Nanobody design against a plasmid stabilization system protein from Planctomycetaceae

Target sequence: MKYPIEYTEPAKNDIEEAVRWWRDHRSPAEASKWLAEIEIKINKTLSSDPERLPLAPESDLSPYGLRQLMFGLGRRLTHRIVFTIRDGKVFILRVRHAARKDLTQDDLN

Starting nanobody, numbered sequentially along the chain: EVQLVESGGGVVQPGGSLRLSCVASRITSNLWLMAWYRQTPGNQRDWLATILGKDITDYADSVKGRFTVSRDNAKNTVYLQMNSLRPEDTALYYCRDGLNDYWGQGTLVTVSS

Folding the sequences together gives this model.
Amino acid sequence: MKYPIEYTEPAKNDIEEAVRWWRDHRSPAEASKWLAEIEIKINKTLSSDPERLPLAPESDLSPYGLRQLMFGLGRRLTHRIVFTIRDGKVFILRVRHAARKDLTQDDLN
Amino acid sequence: EVQLVESGGGVVQPGGSLRLSCVASRITSNLWLMAWYRQTPGNQRDWLATILGKDITDYADSVKGRFTVSRDNAKNTVYLQMNSLRPEDTALYYCRDGLNDYWGQGTLVTVSS
């Protein structure tokens, strides 16, 4: 079964901010690679079997639960993709650097 | 369902210009992450340009400075402006919606004298 994937506006903004960070602090080439690889990871991992991903520490903030997918270039996982599964769809809620504090309800709205 | 339709291809002389359009009929996360590719017979599709959000763009080295991607949300359209065209730019050009991996059917560009 293939799950449609939708991105919230906060998740889109998070991705744009990350791409700008890579361009400013590393290189345009690394920013392009990060964007291409996170898109592939989300589509391949979350479209087919999203329930296998572990619950996020903040899962109680949603009646549907929150799950997370860790992502990074190479071996170091630098970002967490926070999502929920609802009505047969995957909703990407946030894409945060892994070192940032846990989400609050305001971060999900 | 979502449909992407490319147009604007044609025959042009070397050094000429074309503007390709990619019109989206029903994209719910419309046009946020869009890209252009091209393909010659017997080869894989080559990435050319990406537009992310309002103004984040990136280009393959082979087209930097000659091609420009842009978006008009009011028309649900992404454009590829191609200048200083060369014979090696001859290909079938595709647009792609990266969020849901949708592709158009392509528009043919031929650059020959």
């Amino acid at each position: 079964m293939k799950y449609p994937i939708e991105y919230t506006e906060p998740a889109k903004n998070d991705i744009e901010e990350a791409v700008r960070w890579w361009r400013d602090h590393r290189s345009p080439a690394e920013a392009s690679k990060w964007l291409a690889e996170i898109e592939i990871k989300i589509n391949k991992t979350l479209s087919s079997d999203p329930e296998r991903l572990p619950l996020a520490p903040e899962s109680d903030l949603s009646p549907y639960g929150l799950r997370q997918l860790m992502f990074g270039l190479g071996r170091r996982l630098t970002h967490r993709i926070v999502f929920t599964i609802r009505d047969g769809k995957v909703f990407i809620l946030r894409v945060r650097h892994a070192a940032r504090k846990d989400l609050t309800q305001d971060d999900l709205n | 369902e979502v449909q992407l339709v490319e147009s604007g291809g044609g025959v042009v002389q070397p050094g000429g210009s074309l503007r390709l359009s990619c019109v989206a009929s029903r994209i719910t996360s419309n046009l946020w992450l869009m890209a252009w590719y091209r393909q010659t017979p017997g080869n894989q599709r080559d990435w050319l340009a990406t537009i992310l959000g309002k103004d984040i763009t990136d280009y393959a080295d082979s087209v930097k400075g000659r091609f420009t991607v842009s978006r008009d949300n009011a028309k649900n359209t992404v454009y590829l402006q191609m200048n200083s065209l060369r014979p090696e730019d001859t290909a079938l050009y595709y647009c792609r919606d990266g969020l849901n991996d949708y592709w158009g059917q392509g528009t043919l560009v031929t650059v020959s004298s």

All structures and binding effects here are computed predictions, and none has been tested by experiment.

Round 1. T50S/D58L/G98Q is predicted to improve binding and becomes the baseline. In CDR2, Asp58 hydrogen-bonds to target Ser32, whereas Leu58 nestles among target Val19, Arg23, Ala31 and Ser32. Burying a hydrophobic side chain on this helical surface plausibly outweighs the loss of that bond and of salt bridges to target Arg20 and Glu39. Binder position 50 gives up a faint contact, and in CDR3, Gln98 loses glycine's backbone hydrogen bond to target Asn43.

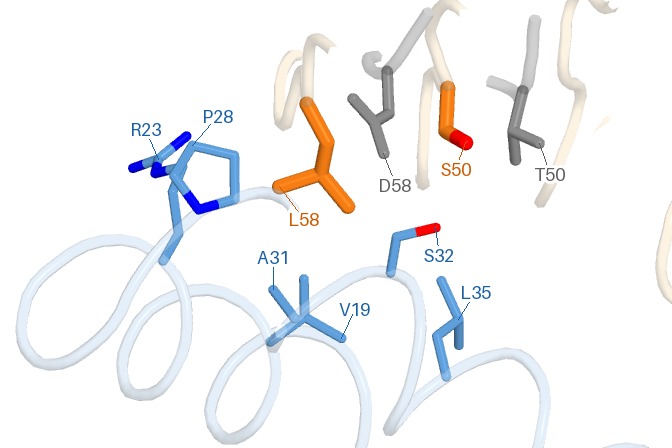
D58L and T50S near target Val19, Arg23, Ala31, Ser32 and Leu35, with old side chains gray, new ones orange and target residues blue. Each close-up shows one of several predicted models, with close polar atoms joined by dashes; the text goes by what most predictions agree on, which may be fewer bonds.

Round 2. With N30Y/L52K/G53R/L58Y, computed binding drops sharply, and the baseline stands. The variant cannot be placed reliably, so its contacts are unknown. In the baseline, binder Leu52 and Leu58 both lie against target Val19. A charged lysine and a bulky tyrosine may fit poorly there, but four swaps leave the cause open.

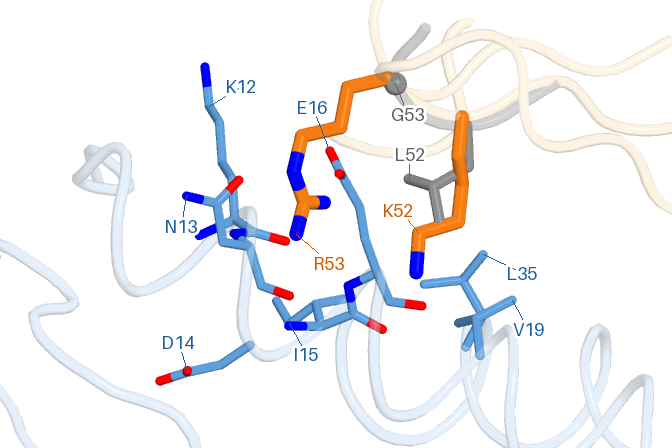
G53R and L52K laid onto the baseline pose, near target Lys12, Ile15, Glu16 and Val19.

Round 3. W32Y/L52Y scores far below the baseline and is dropped. In CDR1, Trp32 covers target Lys12 and Ile15 and hydrogen-bonds to Glu16. After the swaps the binder shifts: its Tyr32 meets target Glu39, and its Tyr52 leaves target Glu16 and Val19 for Ile15, Leu35 and Glu39. The new contacts apparently do not make up for the old arrangement.

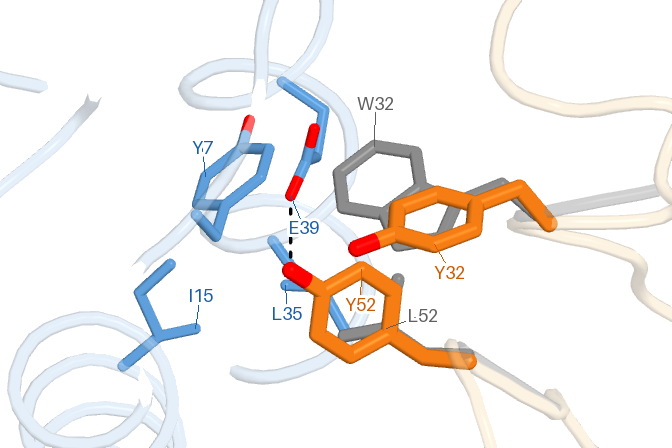
L52Y and W32Y near target Tyr7, Ile15, Leu35 and Glu39, with the old binder laid onto the new pose.

Round 4. L58Q/Q98L is predicted to impair binding severely and is discarded. Binder Gln58 hydrogen-bonds to target Ser32 but loses leucine's contacts with target Val19, Arg23 and Ala31. Binder position 98 stays peripheral with either side chain, so the lost hydrophobic packing is the likelier cause.

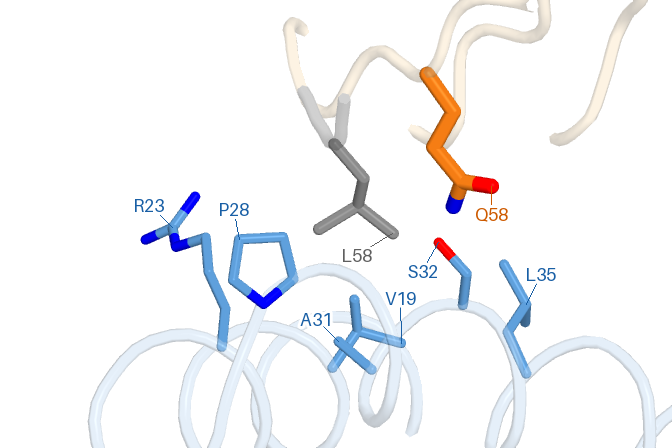
L58Q near target Val19, Arg23, Ala31 and Ser32.

Round 5. Computed binding falls steeply with L31F/W32Y/L58D, leaving the baseline unchanged. No dependable pose emerges. Binder Leu31 has no stable contact to lose, but the other two swaps remove the binder's Trp32 and Leu58 together, which may leave too little to hold it in place.

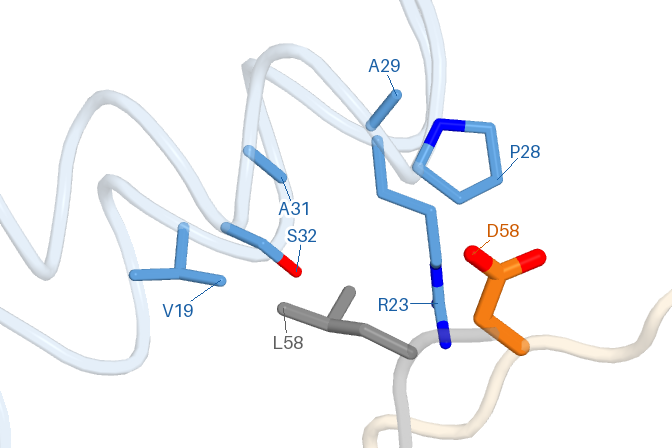
L58D near target Val19, Arg23, Pro28, Ala31 and Ser32.

Round 6. G53N/L99W scores well below the baseline and is set aside. In CDR3, Leu99 rests on target Tyr7, and Trp99 extends this to target Ile15, Leu35 and Glu39. Binder Asn53 only grazes target Glu16, as glycine does. The contacts do not explain the loss, though tryptophan may be too large, or the CDR2 turn may need glycine's flexibility.

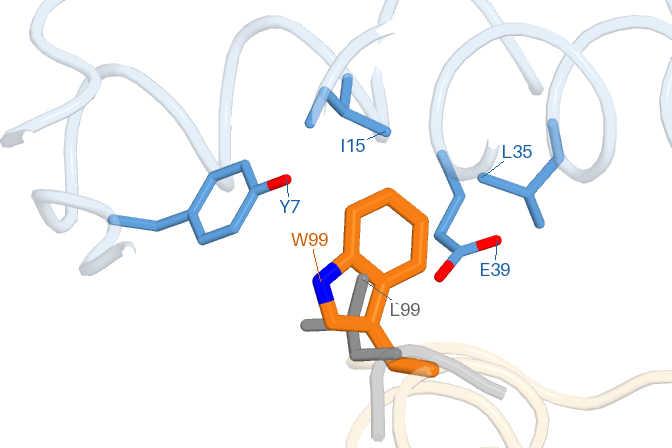
L99W near target Tyr7, Ile15, Leu35 and Glu39.

Round 7. S50T/T57K/L58D is predicted to impair binding greatly and is not kept. Binder Asp58 trades leucine's broad packing for a hydrogen bond to target Ser32, and a salt bridge from binder Asp55 to target Arg20 returns. With binder positions 50 and 57 making little contact before or after, this again suggests that polar bonds cannot replace the packing at 58.

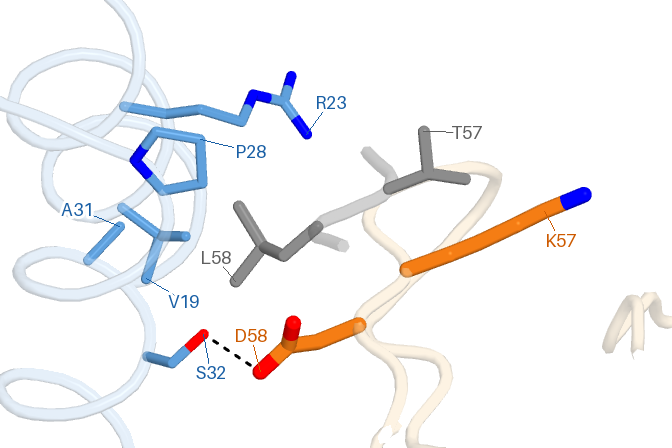
L58D and T57K near target Val19, Arg23, Ala31 and Ser32.

Round 8. With L33I/Q98G, computed binding goes up, and this becomes the baseline. In CDR1, Ile33 meets target Leu35 just as leucine does, and binder position 98 still only brushes target Glu39. The gains lie elsewhere: binder Trp32 reaches target Tyr7, and framework Trp47 reaches target Pro28 and Ala29. The swaps may let the binder settle more closely.

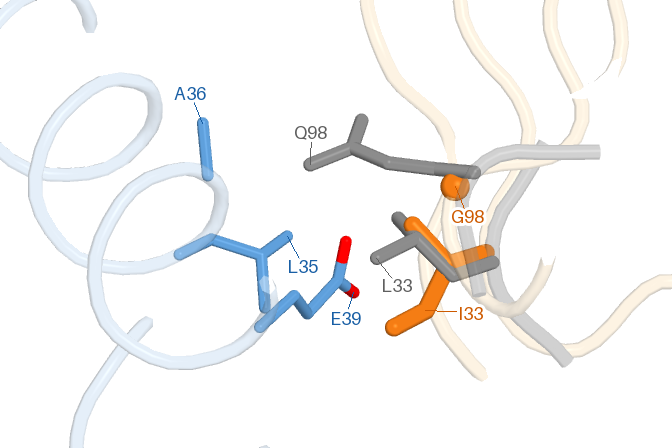
L33I and Q98G near target Leu35, Ala36 and Glu39.

Round 9. I56L/L58I/G98S/L99F scores above the baseline and replaces it. In CDR2, Leu56 adds target Val19 to isoleucine's contacts with target Glu16 and Arg20. Binder Ile58 keeps most of leucine's site, losing target Pro28, and binder Ser98 stays peripheral. Binder Phe99 reaches beyond target Tyr7 to Ile15, Leu35 and Glu39. Wider hydrophobic coverage is a reasonable explanation, although Trp99 reaches the same residues in round 6, so coverage alone is no guarantee.

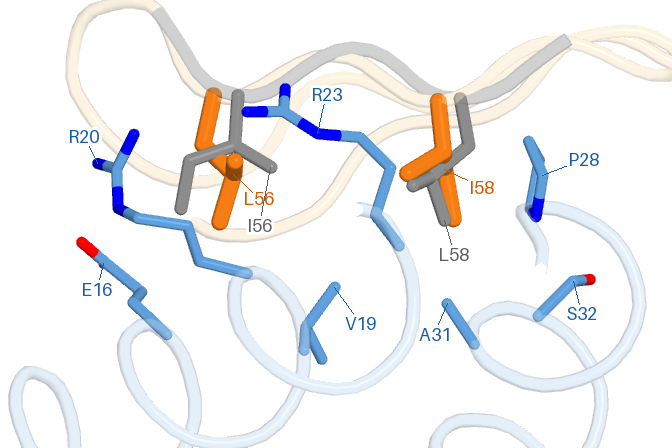
L58I and I56L near target Glu16, Val19, Arg20, Arg23, Ala31 and Ser32.

Round 10. L52N/Y59F sends computed binding far down, so the baseline holds. Binder Leu52 lies against target Glu16, Val19 and Leu35, while Asn52 offers only a hydrogen bond to target Glu16, and the pose moves. Binder position 59 skims target Pro28 with either ring, which points to the lost leucine.

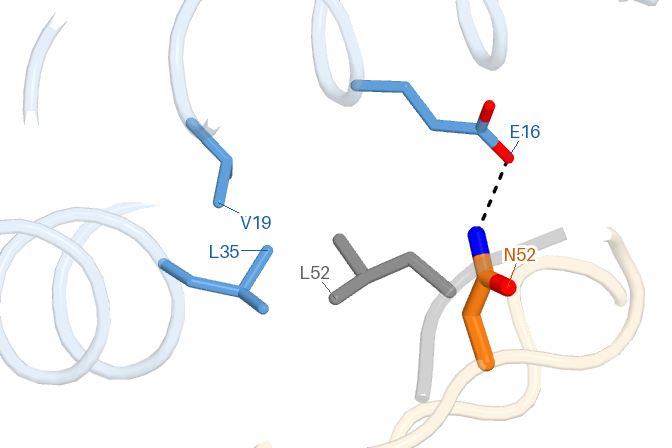
L52N near target Glu16, Val19 and Leu35.

Round 11. N30K/L52F/L56G is predicted to impair binding and is dropped. Binder Phe52 exchanges target Leu35 for Arg20, Gly56 gives up leucine's packing, and Lys30 finds no lasting partner. Binder Ile58 also loses target Val19. The thinner cover around that valine seems to outweigh new polar bonds to target Glu16 and Glu39.

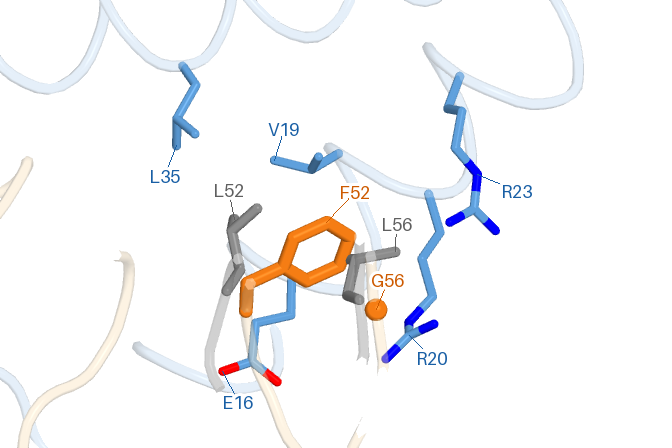
L52F and L56G near target Glu16, Val19, Arg20 and Leu35.

Round 12. R96I/S98D/F99N, all in CDR3, scores below the baseline and is not retained. Binder Asn99 abandons phenylalanine's site at target Tyr7, Ile15, Leu35 and Glu39, and merely grazes target Asn43. Binder Asp98 brings a negative charge close to target Glu39, while R96I removes a positive one. Both lost packing and repulsion could contribute.

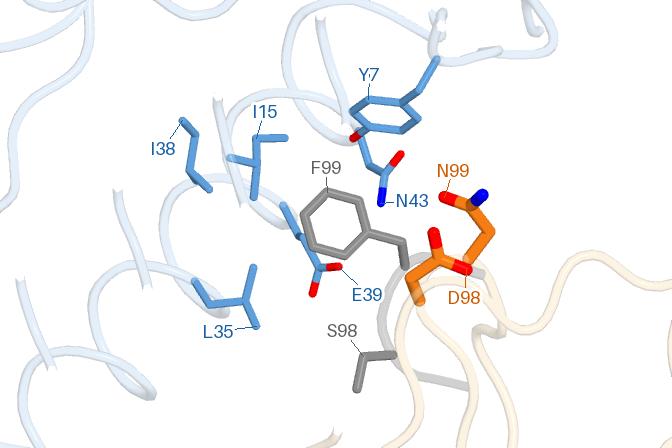
F99N and S98D near target Tyr7, Ile15, Leu35, Glu39 and Asn43.

Round 13. Under I33L/L56I/I58D/S98G, computed binding goes down heavily, and the baseline stays. Binder Asp58 again holds only a hydrogen bond to target Ser32, and binder Ile56 loses target Val19. Contacts at binder positions 33 and 98 are unchanged. Uncovering that valine from two sides probably costs more than a restored salt bridge from binder Arg96 to target Glu39 repays.

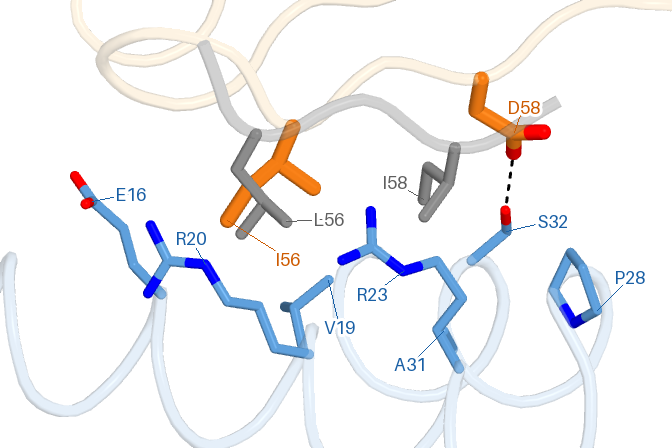
L56I and I58D near target Glu16, Val19, Arg20, Arg23 and Ser32.

Round 14. N30E/W32Y/Y59D/S98Y scores far below the baseline and is discarded. Binder Tyr32 keeps none of tryptophan's contacts with target Tyr7, Lys12, Ile15 and Glu16, suggesting that the smaller ring cannot span this site. Binder Tyr98 gains target Ala36 and Glu39, but neighboring Phe99 loses target Leu35. Binder positions 30 and 59 remain marginal.

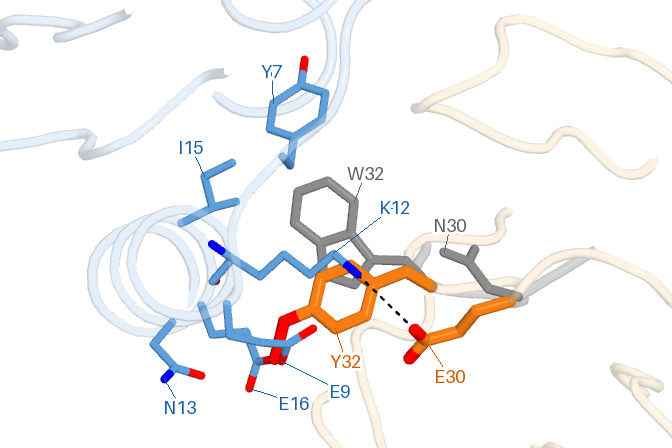
W32Y and N30E near target Tyr7, Lys12, Ile15 and Glu16.

Round 15. A large drop in predicted binding follows L56K/D101L, which is set aside. Binder Lys56 keeps target Glu16, without forming a salt bridge, and loses target Val19 and Arg20, whose positive charge may repel it. Binder Leu52 also loses target Leu35. In CDR3, Leu101 meets target Glu39 more fully than aspartate does, evidently without compensating.

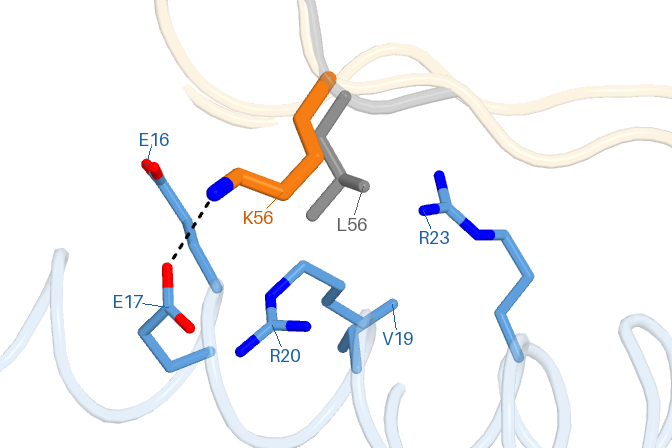
L56K near target Glu16, Val19 and Arg20.

Round 16. N30T/L52I/R96Q/F99Y is predicted to impair binding, so the baseline remains. Binder Tyr99 keeps target Tyr7 and hydrogen-bonds to the backbone of target Ile5, but leaves target Ile15, Leu35 and Glu39. Its hydroxyl may draw the ring off that patch. Binder Ile52 loses target Val19, and the swaps at 30 and 96 remove only faint contacts.

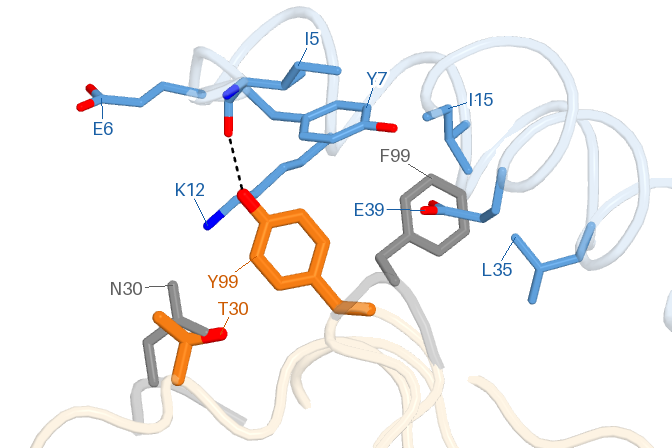
F99Y and N30T near target Ile5, Tyr7, Lys12, Ile15 and Leu35.

Round 17. Computed binding goes down with W32E/G53H/R96K, and the variant is dropped. Binder Glu32 forms a salt bridge with target Lys12, binder His53 leans on the same lysine, and binder Lys96 makes no stable contact. Tryptophan's broad packing is gone, and binder Phe99 slips off target Ile15 and Leu35. New contacts from binder Asn30 to target Glu6 and Tyr7 may soften the loss.

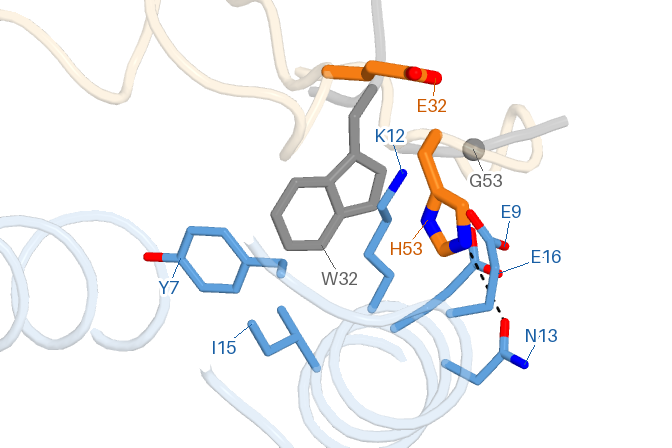
W32E and G53H near target Tyr7, Lys12, Ile15 and Glu16.

Round 18. D55E/I58D/S98G/F99L scores far below the baseline and is not kept. Its pose is too uncertain to read contacts from. Binder Asp55 and Ser98 contribute little contact in the baseline, so the likelier cause is removing the binder's Ile58 while shrinking Phe99, at opposite ends of the interface.

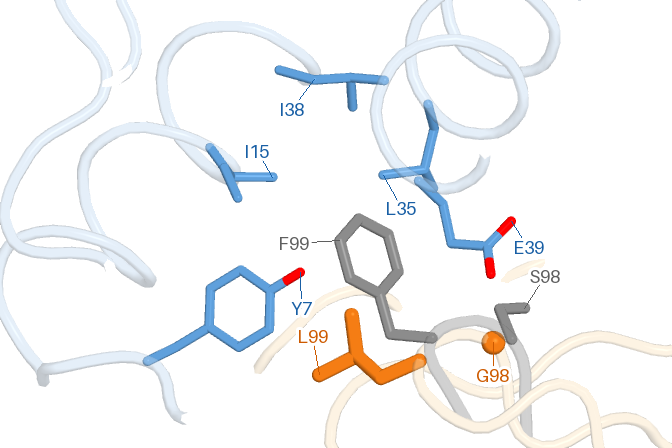
F99L and S98G laid onto the baseline pose, near target Tyr7, Ile15, Leu35 and Glu39.

The best design is the round 9 baseline, which differs from the start by L33I/T50S/I56L/D58I/G98S/L99F. It is predicted to bind far better than the start, with a confidently modeled interface.

Final sequence: EVQLVESGGGVVQPGGSLRLSCVASRITSNLWIMAWYRQTPGNQRDWLASILGKDLTIYADSVKGRFTVSRDNAKNTVYLQMNSLRPEDTALYYCRDSFNDYWGQGTLVTVSS

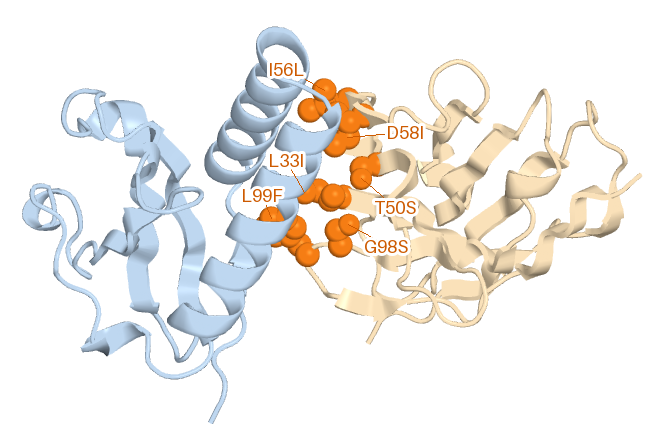
The final complex, with the target pale blue, the binder pale orange and side chains that differ from the start as orange spheres.

The predictions favor continuous hydrophobic cover of the target's helical face and its strand residue Tyr7. Since swaps always come in groups, each preference is an inference. Around target Val19, they favor binder Leu52, Leu56 and leucine or isoleucine at 58. Toward target Tyr7 and Ile15, they favor binder Trp32, which also hydrogen-bonds to target Glu16, and Phe99. Binder Ile33 covers target Leu35, framework Trp47 meets target Pro28 and Ser32, and the backbone of binder Thr57 bonds to target Arg23.

The predictions disfavor polar or charged side chains in place of these hydrophobic ones, especially aspartate or glutamine at binder position 58, even when a hydrogen bond or salt bridge results. Rings are not interchangeable: variants with tyrosine at 32, an aromatic at 52, or tyrosine or tryptophan at 99 all score lower, as do all those replacing binder Gly53. Binder position 98 tolerates glycine, serine or glutamine, but a negative charge there, beside target Glu39, is probably best avoided.